Interviewer: An isoleucine near the target's N terminus lies among several binder side chains at once, so let's begin there. The target is a RidA family protein from Flavobacterium, with this sequence: MIIFTQTVVVKTGNFKTLYISGQIGDGVDLEAQTITTFQNLKKQLSNCNATFKDVVKMNTYVVNFNPEIDLPIFRKVRKEFLGNENYAASTLVGVESLGRKEWLIEIEAIAVVE

The starting design is a 66-residue minibinder: GPSIRKTLFPELDVEIELIFDDSTEITDMKPYKKDGKFYLRVELNKKYINIYYLDDYNVLHLISAQ

Predicted starting complex, target first:
């Protein structure tokens, strides 16, 4: 059985680099799961005294992604957590499936904190 | 709450902090050196062992789990 780390922090000099494992969230649909996923990301960041402003890279994976329907949902929720400014390098792609059939979205991130 | 533990590789002046979910307890955490390379042995729930390799770029890699 493999137990994965939620976050790995490497501190060198005056900087910490946070490697945040893909976060999943509970919910009946994409919007609900996106909200809880961002809440879980926020929790991982706060455990390291960080915020979304410290995120330098974000990768988002959406099951059977339909840009016409799913992208507006994702962008609405992202705005609630990150606001209108987005400093992170970002990738969003569609995938066939995630680690469980009920999971619709997964988000991983890297943050740097001075 | 989450299970959090820090350790230091003193030769490198690199600190590693591992954060696991609240279902996981870090029961031991020991950095070590073998053949000029740096590793981290982590015991979880008094049963499972993860071995990590710290590369030359200070990236931590899980290389063994049991």
């Amino acid at each position: 059985m493999i137990i994965f780390t939620q976050t790995v922090v490497v501190k060198t000099g005056n900087f910490k680099t946070l490697y945040i494992s893909g976060q999943i969230g509970d919910g009946v649909d994409l919007e609900a799961q996106t909200i809880t996923t961002f809440q879980n990301l926020k929790k991982q960041l706060s455990n390291c005294n960080a915020t979304f402003k410290d995120v330098v890279k974000m990768n988002t994976y959406v099951v059977n992604f339909n840009p016409e329907i799913d992208l507006p949902i994702f962008r609405k929720v992202r705005k609630e957590f990150l606001g209108n400014e987005n400093y992170a390098a970002s990738t969003l792609v569609g995938v066939e499936s995630l680690g469980r059939k009920e999971w619709l979205i997964e988000i991983e991130a890297i943050a740097v904190v001075e | 709450g989450p299970s959090i533990r820090k350790t230091l590789f003193p030769e490198l002046d690199v600190e590693i902090e591992l954060i696991f979910d609240d279902s996981t307890e870090i029961t031991d955490m020991k950095p070590y050196k073998k053949d000029g390379k740096f590793y981290l042995r982590v015991e979880l729930n008094k049963k499972y062992i993860n071995i990590y390799y710290l590369d030359d770029y200070n990236v931590l890699h899980l290389i063994s789990a049991q």

How do they meet?

Designer: All the complexes here are models, and every binding outcome is a prediction drawn from them, not a measurement. That isoleucine is target Ile3. Binder Phe20, Thr24, Leu44 and Tyr48 surround it, and binder Asn50 hydrogen bonds to its backbone. Further along, the binder's second strand pairs with target Gln6 through Lys11.

Interviewer: The first trial is T24V+T27N. What happens?

Designer: Predicted affinity increases, and this becomes the incumbent, the best design so far. Binder loop residue 24 touches target Ile3 before and after, but valine replaces a hydroxyl with a methyl, which plausibly suits that hydrocarbon neighbor. Binder residue 27 has no persistent target contact in either form. Neither mutation is tried alone, so they share the credit.

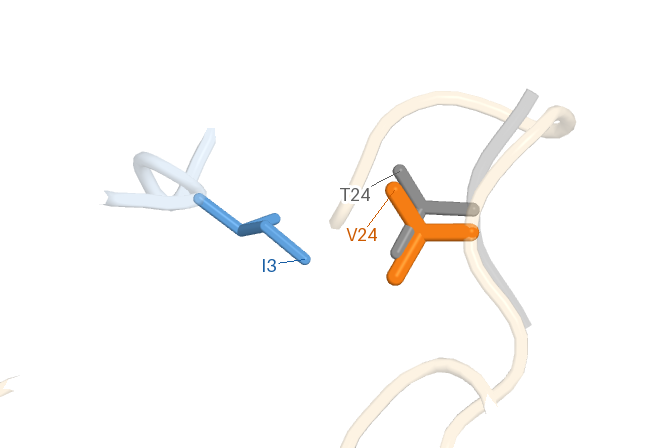
T24V beside target Ile3, with the old side chain gray, the new one orange and the target blue. In every panel, a dashed line is a polar contact in that particular model; the text follows the consensus of the predictions, so the two can differ.

Interviewer: What about L18T+I19S?

Designer: That is predicted to impair binding severely. In the incumbent's pairing strand, Leu18 rests against target Thr5 and Val8, while Ile19 touches target Thr7 and makes backbone hydrogen bonds with Gln6 and Thr7. With two smaller, polar side chains, the binder can't be placed reliably. The strand pairing may need nonpolar support.

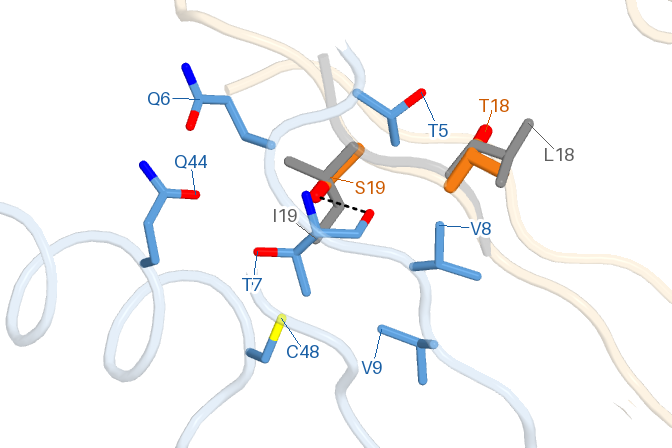
L18T+I19S with target Thr5 through Val9, Gln44 and Cys48.

Interviewer: And N50Q?

Designer: It is expected to help, and joins the incumbent. In the binder's fifth strand, both asparagine and glutamine hydrogen bond to the backbone of target Ile3. The extra methylene may let the amide reach more comfortably, though the contacts alone don't show why it is favored.

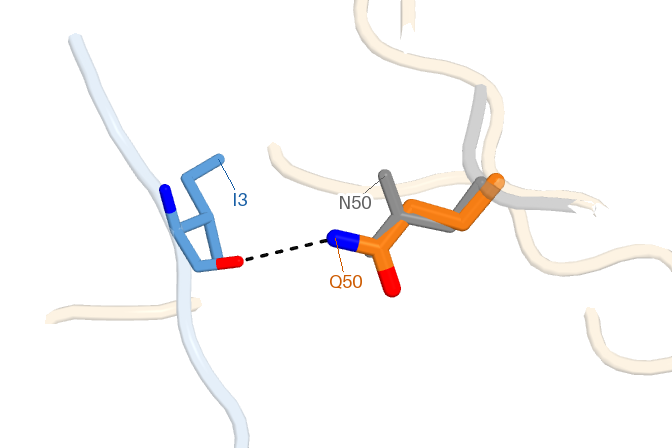
N50Q next to target Ile3.

Interviewer: How does F20Q fare?

Designer: Predicted affinity decreases sharply. Binder Phe20, in the pairing strand, lies against target Ile3, Phe4 and Thr5. Glutamine keeps only Thr5, adding a hydrogen bond to it. I infer that one polar bond is poor compensation for the ring's broad nonpolar contact.

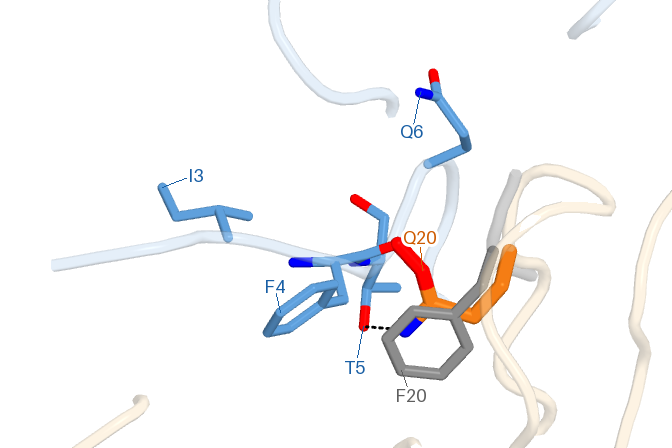
F20Q with target Ile3, Phe4, Thr5 and Gln6.

Interviewer: Next is E17K+F20S+Y52F+V59R.

Designer: The combination is predicted to be strongly deleterious. In the incumbent, Glu17 pairs with target Val9 and Phe20 covers Ile3 through Thr5. Binder Tyr52, which hydrogen bonds to target Thr5 in the starting design, now only grazes it, and binder Val59 grazes target Tyr19. The mutant has no dependable placement. Losing the Phe20 ring is a likely contributor, but the other mutations may matter too.

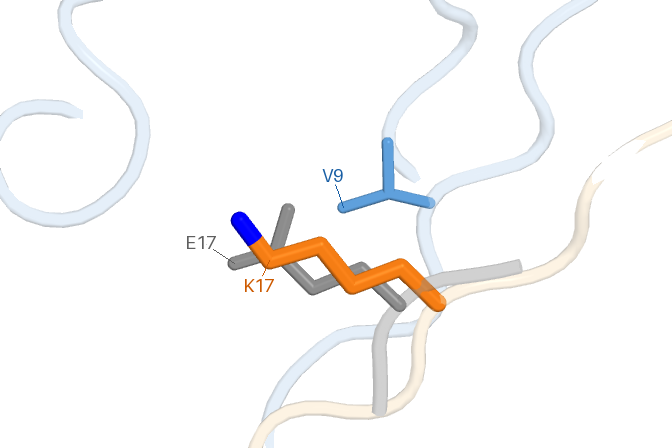
E17K beside target Val9.

Interviewer: What does P2S+F20H do?

Designer: It is expected to hurt. Binder loop residue 2 loses a faint contact with target Asn47. His20 touches and hydrogen bonds to target Thr5 but gives up Ile3 and Phe4, as glutamine does. The loss is smaller than with F20Q, yet a polar ring seems unable to replace phenylalanine.

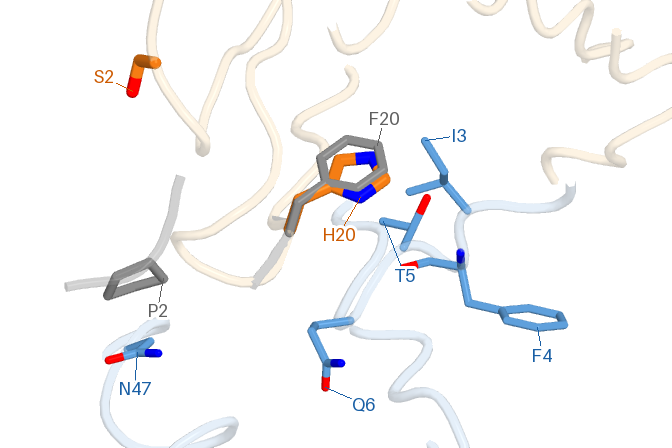
P2S+F20H with target Ile3 through Gln6 and Asn47.

Interviewer: Then E17L+I19M?

Designer: Predicted affinity decreases. Both binder strand positions keep their backbone bonds, residue 17 still touches target Val9, and Met19 reaches target Asn47 as well as Thr7. Those contacts don't explain the decline. Possibly the flexible methionine holds the strand less well than beta-branched isoleucine, but E17L could equally be responsible.

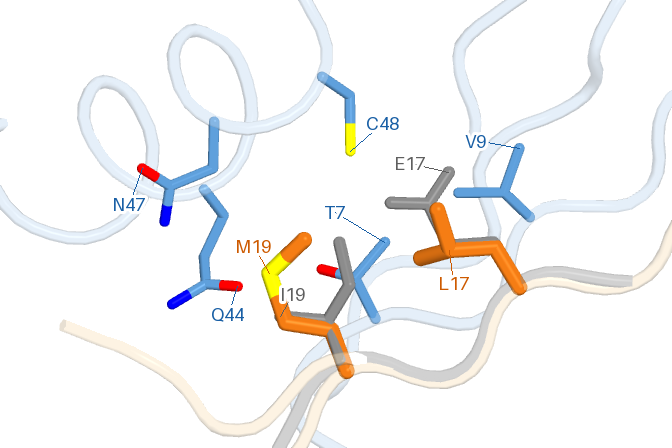
E17L+I19M with target Thr7, Val9, Gln44, Asn47 and Cys48.

Interviewer: What comes of K34E?

Designer: It is predicted to be neutral, so the incumbent stays. This position in the binder's third strand makes no lasting target contact with either charge, which may be why the reversal matters so little.

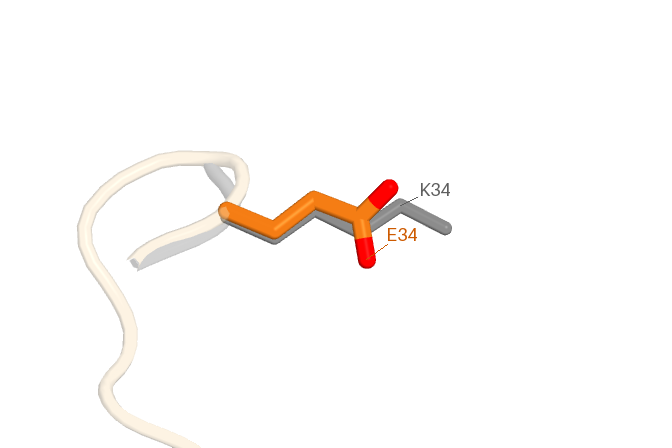
K34E, with no target residue near enough to draw.

Interviewer: How about P10K+F38H+E43V+Q66N?

Designer: The set is predicted to improve binding, and all four mutations enter the incumbent. Binder residues 10, 38 and 43 make no sustained target contact before or after, and terminal Asn66 gains only a glancing one with target Met1. That hardly explains the gain. An effect on the binder's own fold is possible, with no single mutation identifiable as the cause.

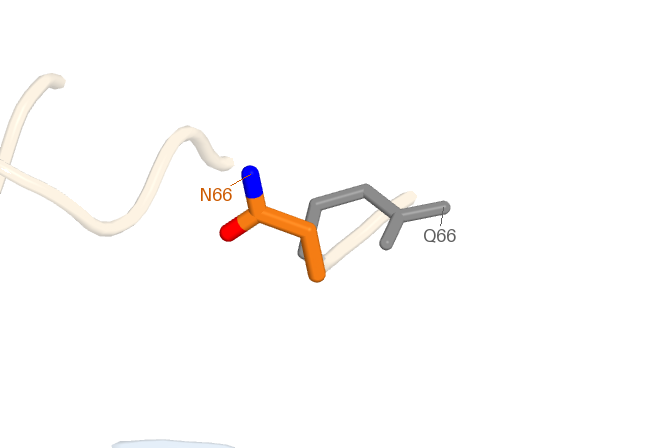
Q66N, with no target residue close enough to appear.

Interviewer: Now V14I+F20N+N45F+L62V.

Designer: Predicted affinity decreases steeply. The incumbent's Val14 contacts target Thr12, while its Asn45 and Leu62 brush target Ile3 and Ile2, respectively. After the mutations, the bound arrangement is uncertain. Replacing binder Phe20 with a small amide fits the earlier losses there, although this trial doesn't isolate it.

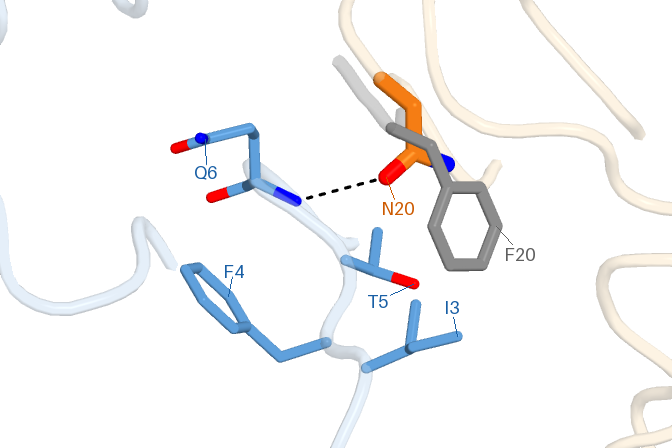
F20N with target Ile3, Phe4, Thr5 and Gln6.

Interviewer: What is the outcome for P2I+Q50F?

Designer: It is expected to hurt a great deal. Binder Ile2 makes fuller contact with target Asn47, binder Tyr52 regains its hydrogen bond to target Thr5, and binder Phe50 leans on target Ile3. But phenylalanine cannot make glutamine's hydrogen bond to the Ile3 backbone. Leaving that backbone group without its partner may outweigh the additions, though P2I could contribute.

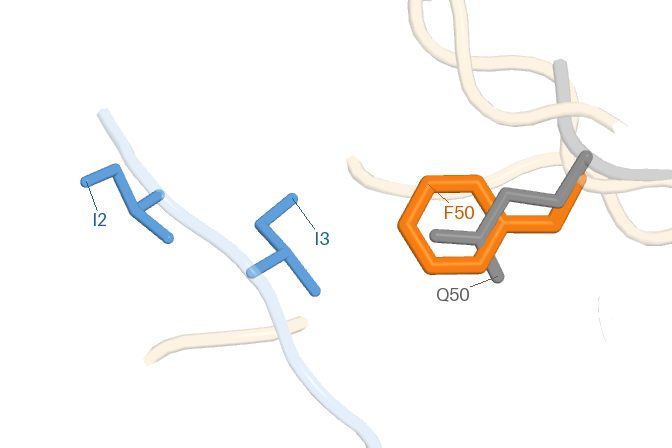
Q50F near target Ile2 and Ile3.

Interviewer: And E17R+L18I+I19A+L60I?

Designer: This is predicted to impair binding greatly. It alters three consecutive binder residues that meet target Thr5 through Val9, plus Leu60, which touches target Val8 from the sixth strand. No trustworthy complex emerges. Shrinking residue 19 and reshaping both leucines around Val8 could each undermine the fit.

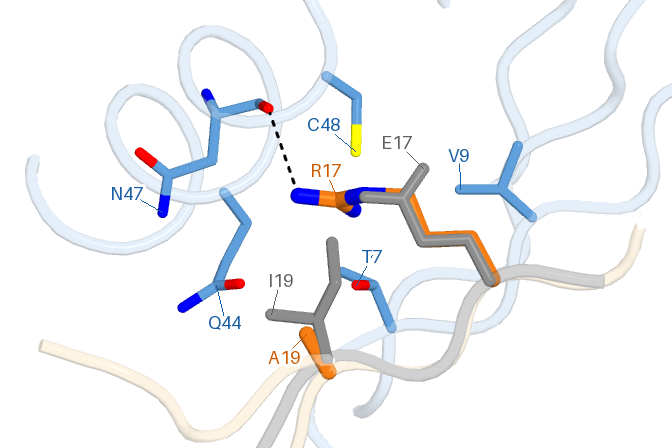
E17R+I19A with target Thr7, Val9, Gln44, Asn47 and Cys48.

Interviewer: What about E15F?

Designer: The mutation is predicted to be deleterious. Binder residue 15 keeps its backbone hydrogen bond with target Lys11, and the ring finds no new contact. Glutamate may offer a favorable charge near that lysine, but this is inference, since no salt bridge appears.

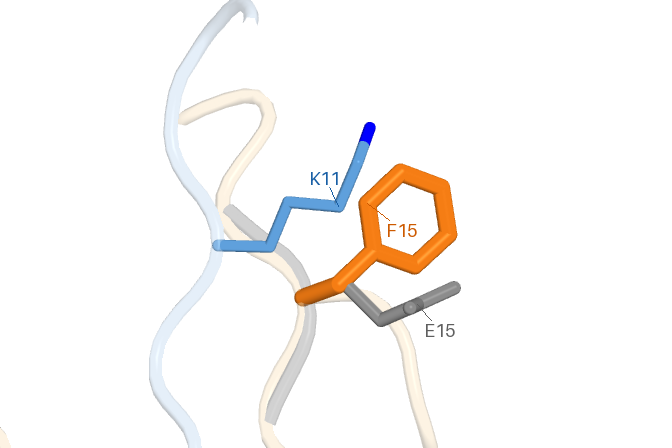
E15F beside target Lys11.

Interviewer: How does T7A+I19V compare?

Designer: Predicted affinity is essentially unchanged, and the incumbent stands. Residue 7, in the binder's first strand, has no regular target contact either way. Binder Val19 preserves the backbone bonds to target Gln6 and Thr7 and the contact with Thr7, while binder Pro2 settles against target Asn47. Valine is nonpolar and beta-branched like isoleucine, which probably makes it an adequate substitute.

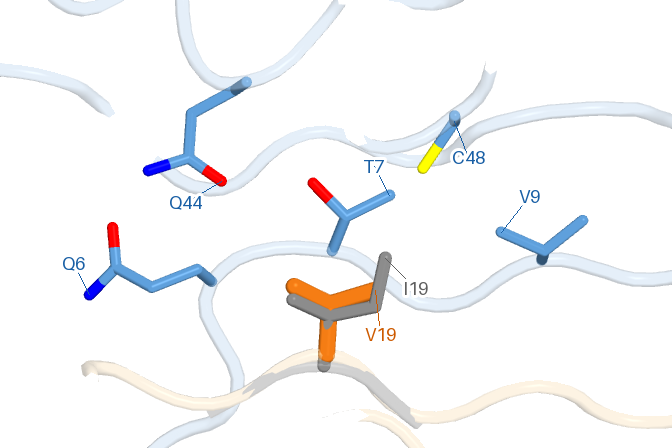
I19V with target Gln6, Thr7, Val9, Gln44 and Cys48.

Interviewer: Next, I19L+F20Q+Y52F+L60M.

Designer: Together they are expected to hurt badly. Binder Leu19 keeps its contacts and adds target Asn47 and Cys48, and binder Pro2 also meets Asn47. Binder Phe52 still skims target Thr5, and Met60 still touches target Val8. Binder Gln20, however, again trades target Ile3 and Phe4 for a hydrogen bond to Thr5. F20Q alone brings a large predicted loss, so it could account for this one.

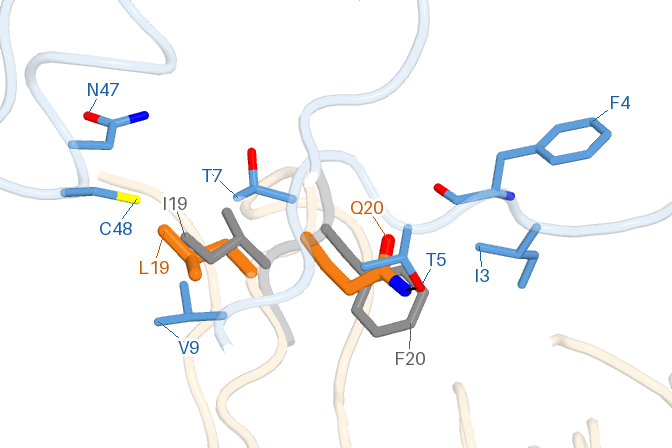
I19L+F20Q with target Ile3 through Thr5, Thr7, Val9, Asn47 and Cys48.

Interviewer: And L18A+F20A?

Designer: Predicted affinity decreases drastically. Binder Leu18 and Phe20 together cover target Ile3, Phe4, Thr5 and Val8. With only methyl groups left, the model gives no convincing bound arrangement. Backbone pairing is still chemically possible, which suggests that it isn't enough without those side chains.

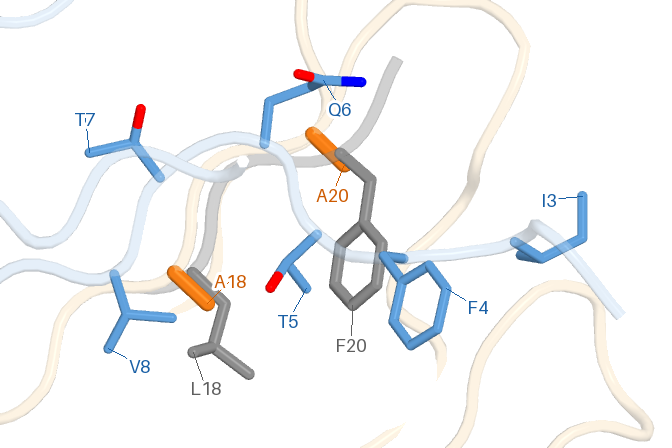
L18A+F20A with target Ile3 through Val8.

Interviewer: Which design is best overall?

Designer: The one carrying P10K+T24V+T27N+F38H+E43V+N50Q+Q66N. Its predicted binding is far better than the starting design's, and its interface is modeled with confidence. Its sequence is: GPSIRKTLFKELDVEIELIFDDSVEINDMKPYKKDGKHYLRVVLNKKYIQIYYLDDYNVLHLISAN

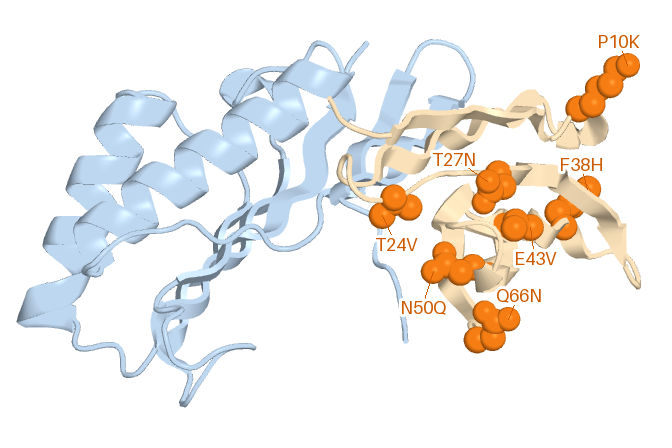
The whole final complex, with the target pale blue, the binder pale orange and side chains that differ from the start as orange spheres.

Interviewer: So what does this target want from a binder?

Designer: The predictions favor a strand that pairs with target Gln6 through Lys11, using the backbone of binder residues 15, 17 and 19, supported by nonpolar side chains. In the favored design, Val14 meets target Thr12, Ile16 meets Val10, and Leu18 and Leu60 meet Val8. Binder position 19 seems to suit isoleucine or valine, and glutamate is preferred to phenylalanine at 15.

Around target Ile3, they favor a nonpolar cluster of binder Phe20, Val24, Leu44 and Tyr48, with Gln50 bonding to the target backbone. Phe20 has the strongest support, since every design replacing it has lower predicted affinity. They argue against polar or small residues at 20, shrinking Leu18 along with a neighbor, and giving up the hydrogen bond at 50. Extra contact with target Asn47 or Cys48 brings no evident predicted benefit in the combinations tried.